Side-chain swaps in a minibinder against a HicB-like antitoxin

The target is a protein from Hyphomicrobiales that contains a HicB-like antitoxin domain. Its binding site combines an acidic helix with neighbouring loops of mixed polar and hydrophobic character.

Target sequence: MSAEQSYTFYTHSSSAESENDRWAYTGIPDIFYGDAESARREVLALRDEVTAEAEEDWSPRRLEKIETLPITKETILALLNDGVGSLVKSYEVIDVIN

Starting minibinder, 82 residues: HVERVLAELQRLLRQRVAVAQEEEADEALFFRLVDRYKEIYDRNKGYFSDYDAVFWRNQFREALYYFYYFRRKRREARAARQ

A model of the two together, with the target as the first chain:
């Protein structure tokens, strides 16, 4: 009947973390962006702040692209109950920002 | 013993995330919690597995990035209102 739509979003994570556990609950929410350039700008801004304050070493960050499962009542329930990982159909690292 | 230390680190992490999200975030409180976290981590890291050491060190870093993100967004929002 109606077309079910998948979406593409972007995020980032530390290269020090295993990709195998990418969506495991850590207590810190991921931040998602509608396009790759918005995500890239954010990572660069973070790097600028970290290097300017010298409180922590910069860890290279993966720039990540995800495609969601089709958005339905069932996939929304999975998101609400099991977290973002349950909504991810495909995952790709598109850059590493050193 | 190790389980209690990990639970305390998790508790401090949650506190830092909550402070970072507040509209009028208390930056001094955030960095005091960062210092407390580091103290507990450093005092106990000799008891951690290699996995736990990497994991908890990285969570410390991620909390800082989360704070910087929301601080920047709050500054942008204030500037837009003026």

The binder lays its third helix across the site, while its first helix reaches the target loop around I28. All structures and binding effects here are computed estimates that await experimental testing. Each variant is made from the current lead, the best design so far.

L13Y with N58M, versus the starting design, is predicted to bind more weakly. Binder L13 originally rests against target I28, and binder N58 hydrogen-bonds to target E17. Methionine cannot keep that bond and tyrosine may crowd the loop, but the variant has no reliable placement to show which matters.

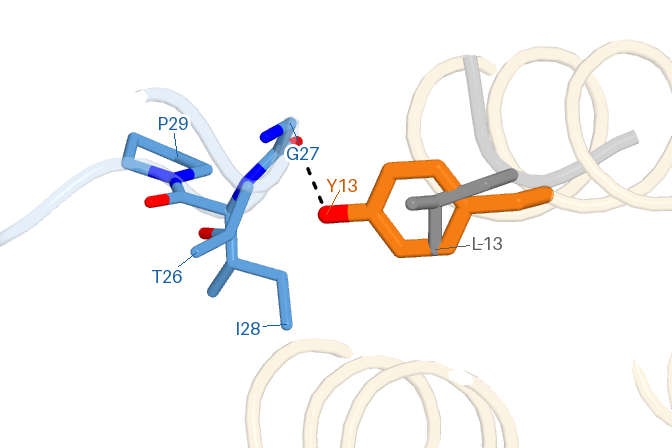
L13Y beside target T26, G27, I28 and P29, with the old side chain gray, the new one orange and target residues blue. In every panel, a dashed line is a polar contact in that particular model; the text follows the consensus of the predictions, so the two can differ.

The F31Y and Y68K variant is predicted to be better able to bind, and becomes the current lead. Binder Y31 gains a hydrogen bond to target E55. Binder K68 lies against target E49 and V50, as the tyrosine did, but adds salt bridges to E53 and E55. Both swaps plausibly suit this acidic patch, and neither can take sole credit.

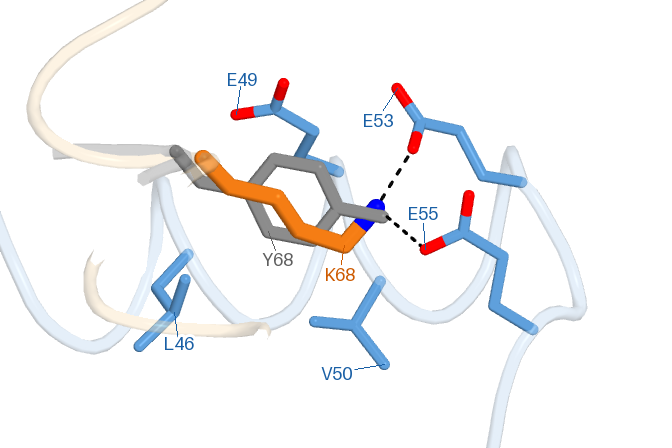
Y68K among target L46, E49, V50, E53 and E55.

Under K38Q, F55L and Y69F, the interface is expected to become far weaker. In the current lead, binder K38 grazes target E56, F55 meets target T26, and Y69 meets target I31 and E42. Losing a ring and a hydroxyl could loosen these contacts, although the new arrangement is uncertain.

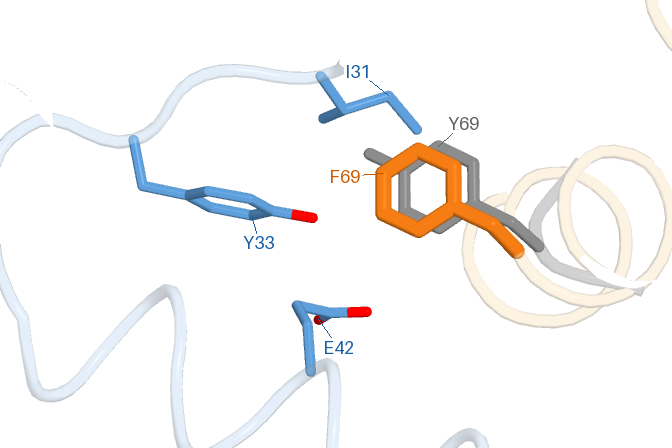
Y69F near target I31, Y33 and E42.

Against the current lead, F60R, L64Y and Y66E give far weaker predicted binding. Binder F60 and L64 both touch target E56, while Y66 covers target I28 and P29. No dependable complex emerges, perhaps because glutamate is a poor partner for that hydrophobic pair.

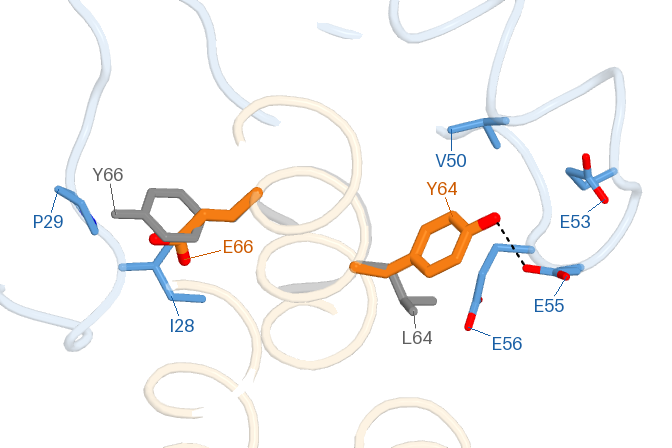
L64Y and Y66E with target I28, P29, E55 and E56.

The Q21V and Q59V variant is modelled as less able to bind. Binder Q21 only brushes target P29, whereas Q59 hydrogen-bonds to target E17 and leans on T26. Valine cannot supply that bond, a possible cause, though the variant's contacts are unresolved.

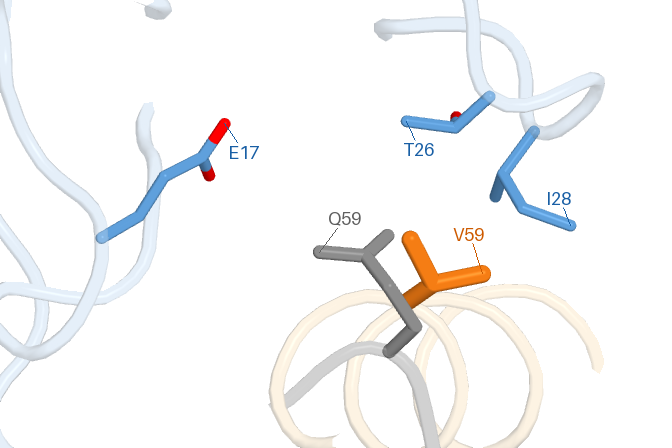
Q59V beside target E17, T26 and I28.

Under A63E alone, the predicted interface becomes far weaker. The binder's alanine sits just within reach of target I28, and with glutamate the binder finds no convincing placement. A longer, charged side chain probably fits badly against this nonpolar surface.

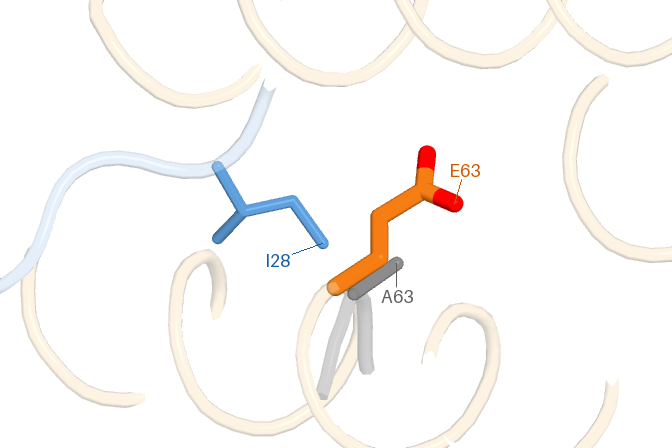
A63E next to target I28.

R57H, K68Y and Y69R together bind more weakly than the current lead in the prediction. They remove the charges that pair binder R57 with target E56 and binder K68 with target E53 and E55, along with the ring against target I31. With no trustworthy structure, the blame cannot be divided.

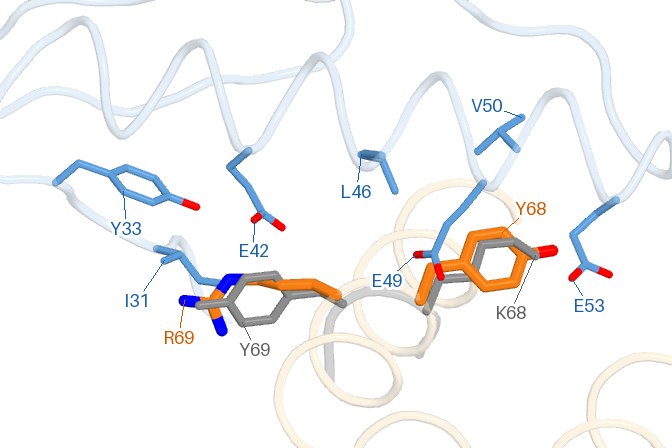
K68Y and Y69R with target I31, Y33, E42, E49 and E53.

The V17F and R57E variant is expected to be far less able to bind. Phenylalanine may be too bulky where binder V17 meets target I28, and glutamate could repel target E56, the salt-bridge partner of binder R57. Both readings are tentative, since the binder cannot be placed reliably.

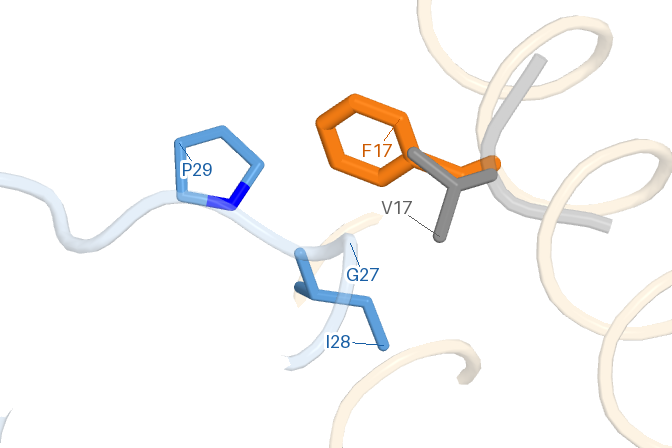
V17F beside target G27, I28 and P29.

Under F60N, the computed interface becomes stronger, and the swap is kept. Binder F60 touched target E56, but asparagine has no lasting partner. Elsewhere, binder Q10 and V17 gain contact with target T26 and P29 respectively, while binder R57 and N58 lose polar bonds. This mixed exchange does not clearly explain the gain.

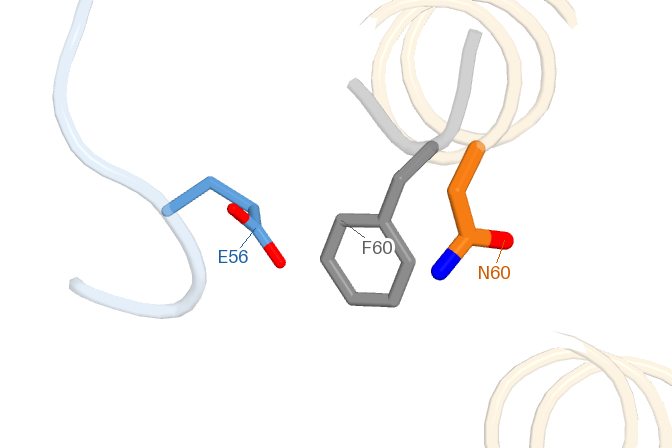
F60N near target E56.

V34A with Y41F, versus the current lead, gives stronger predicted binding, and both are carried forward. Neither position holds the target before or after, so the effect may come through the binder's own packing. Binder Y51 gains a hydrogen bond to the backbone of target S18, and binder L13 replaces Q10 against target T26.

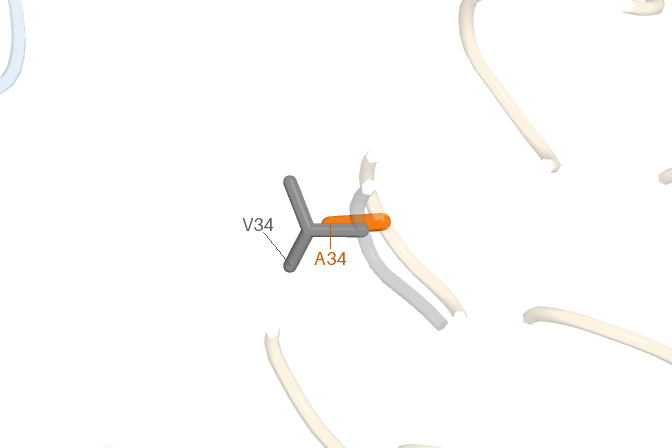
V34A, with no target residue close enough to draw.

The Y31H, Y65M and R71H variant is predicted to be far less able to bind. Binder H31 still hydrogen-bonds to target E55, and M65 keeps target L46, W58 and R61 but loses V50. Binder H71 forfeits the salt bridges to target E49 and E53, plausibly a major cost, although contacts elsewhere also disappear.

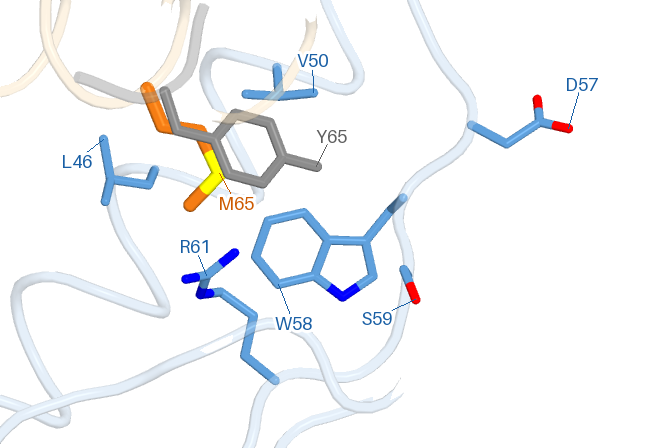
Y65M among target L46, V50, W58 and R61.

Under R14Y, F55M and Y65E, the modelled interface becomes far weaker. Binder R14 only skims target G27, F55 lies on target E17 and T26, and Y65 nestles among target L46, V50, W58 and R61. Putting a carboxylate in that largely hydrophobic pocket may be why no credible complex results.

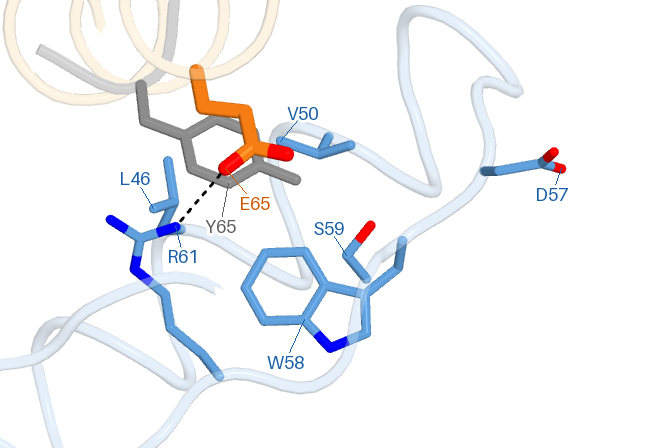
Y65E among target L46, V50, W58 and R61.

Compared with the current lead, V17S, F55K and R61Y strengthen predicted binding, and all are adopted. Binder S17 trades contact with target I28 and P29 for a hydrogen bond to the G27 backbone. Binder K55 only grazes the loop that phenylalanine lay on, and Y61 rests against target E56 in place of a salt bridge. Binder Y31 also lets go of target E55, so the contacts alone leave the gain unexplained.

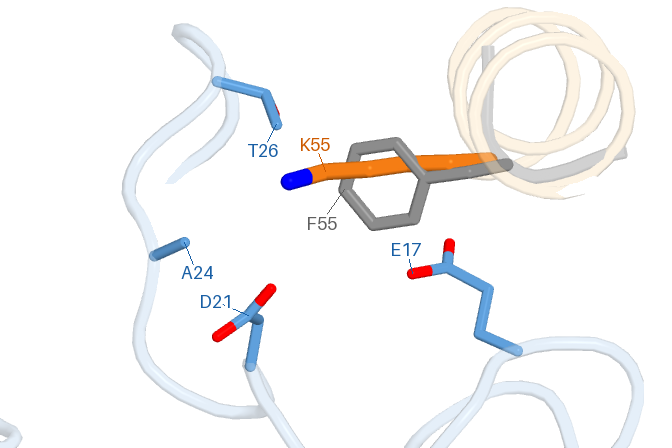
F55K near target E17, D21, A24 and T26.

The K55F, Y61R and Y69R variant is expected to be less able to bind. The two reversions restore their earlier contacts, including the salt bridge to target E56. Binder R69 keeps target I31 but loses Y33 and E42, suggesting that tyrosine fits better, though the reversions may share the cost.

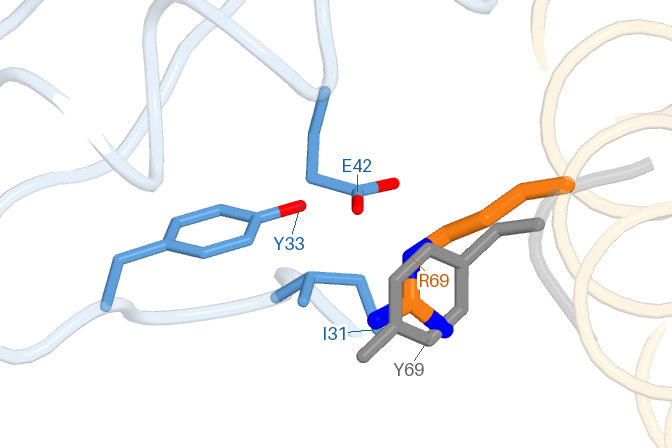
Y69R beside target I31, Y33 and E42.

Under S17N, Y69R and R71Y, the interface is predicted to become far weaker. The swaps replace the binder's hydrogen-bond partner for target G27, its ring against target I31 and Y33, and an arginine paired with target E49 and E53. The lost charge pairing is a plausible cause, but the new contacts are unknown.

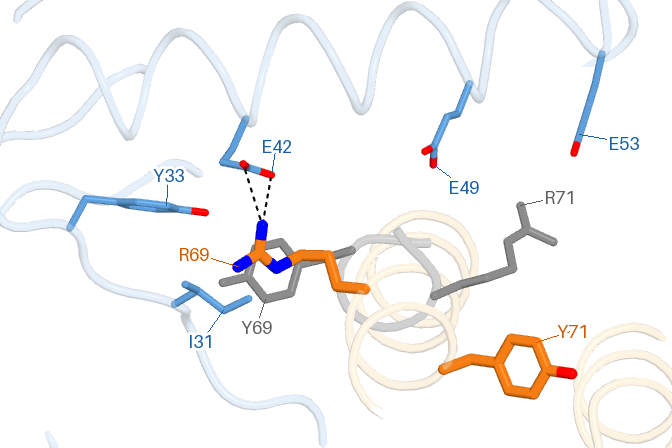
Y69R and R71Y with target I31, Y33, E42, E49 and E53.

K55F alone, versus the current lead, weakens predicted binding. Phenylalanine makes fuller contact with target E17 and T26, yet binder Y69 loses target Y33. Lysine may better suit the acidic surroundings of target E17 and D21, even without a salt bridge. More contact is evidently not always better.

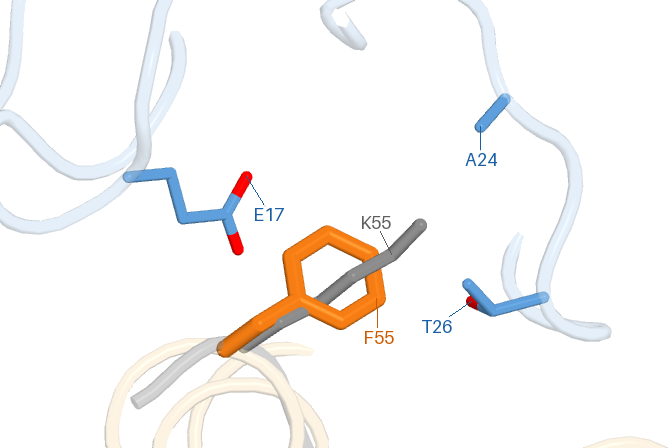
K55F beside target E17, A24 and T26.

The S17V variant is modelled as about equally able to bind, so serine stays. Valine gives up the hydrogen bond to the target G27 backbone and regains I28 and P29. The two ways of holding this loop seem roughly interchangeable.

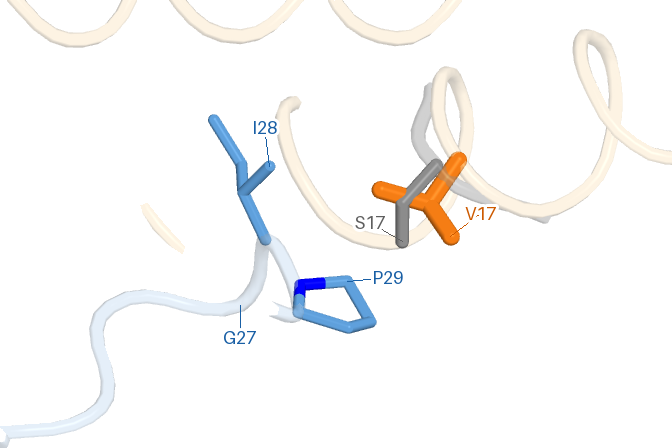
S17V beside target G27, I28 and P29.

Under R71E, the computed interface becomes far weaker. The salt bridges to target E49 and E53 vanish, the binder shifts, and its hydrogen bonds to target G27 and D21 are lost too. Replacing attraction with repulsion at the acidic helix probably unsettles the wider interface.

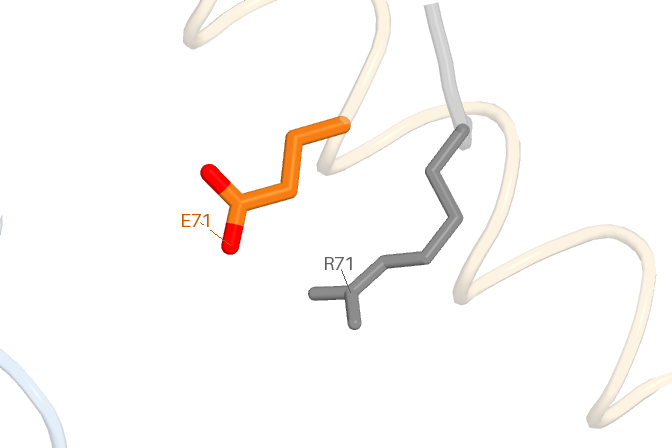
R71E, with the old binder laid onto the new pose and no target residue close enough to draw.

L64V with K68L is about equivalent to the current lead in predicted binding, and is not adopted. Binder position 64 loses only glancing contacts. Binder L68 still touches target E49 but gives up V50 and the salt bridges to E49, E53 and E55. Those bridges appear dispensable here, unless L64V compensates.

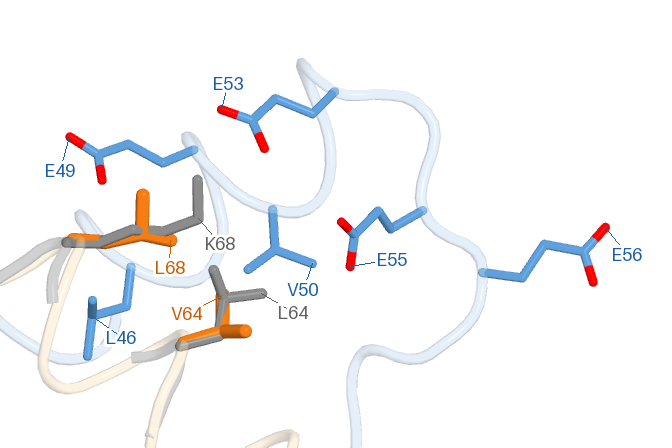
K68L and L64V with target E49, V50, E53, E55 and E56.

The best design overall carries V17S, F31Y, V34A, Y41F, F55K, F60N, R61Y and Y68K. It is predicted to bind far better than the start, with a confidently modelled interface.

Final sequence: HVERVLAELQRLLRQRSAVAQEEEADEALFYRLADRYKEIFDRNKGYFSDYDAVKWRNQNYEALYYFKYFRRKRREARAARQ

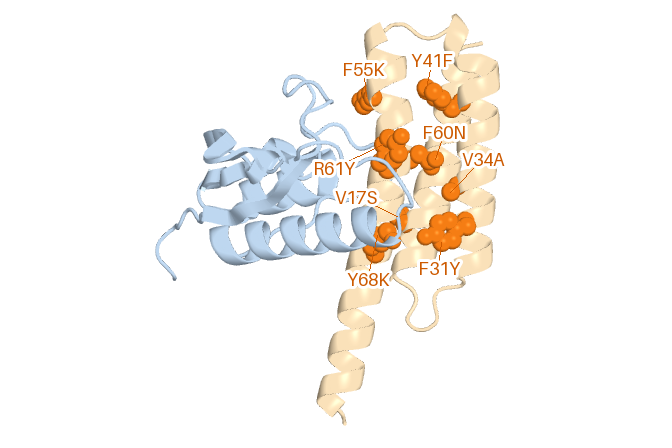
The whole final complex, with the target pale blue, the binder pale orange and side chains that differ from the start as orange spheres.

The predictions favor a third helix that offers positive charge to the target's acidic helix and aromatic rings to its hydrophobic patches. Binder R71, paired with target E49 and E53, has the clearest support. Binder R72, which bridges to target E42 and E49, is untested, and K68 seems replaceable. Tyrosine appears to suit binder position 65 against target L46, V50 and W58, position 66 against I28 and P29, and position 69 against I31 and Y33, although that evidence comes from combined swaps.

Along the target's loops, the predictions favor a small residue at binder position 63, serine or valine at 17, lysine over phenylalanine at 55, asparagine over phenylalanine at 60 and, less certainly, hydrogen-bonding amides at 58 and 59. Above all, they disfavor glutamate facing the target's acidic helix or the hydrophobic surface around its I28.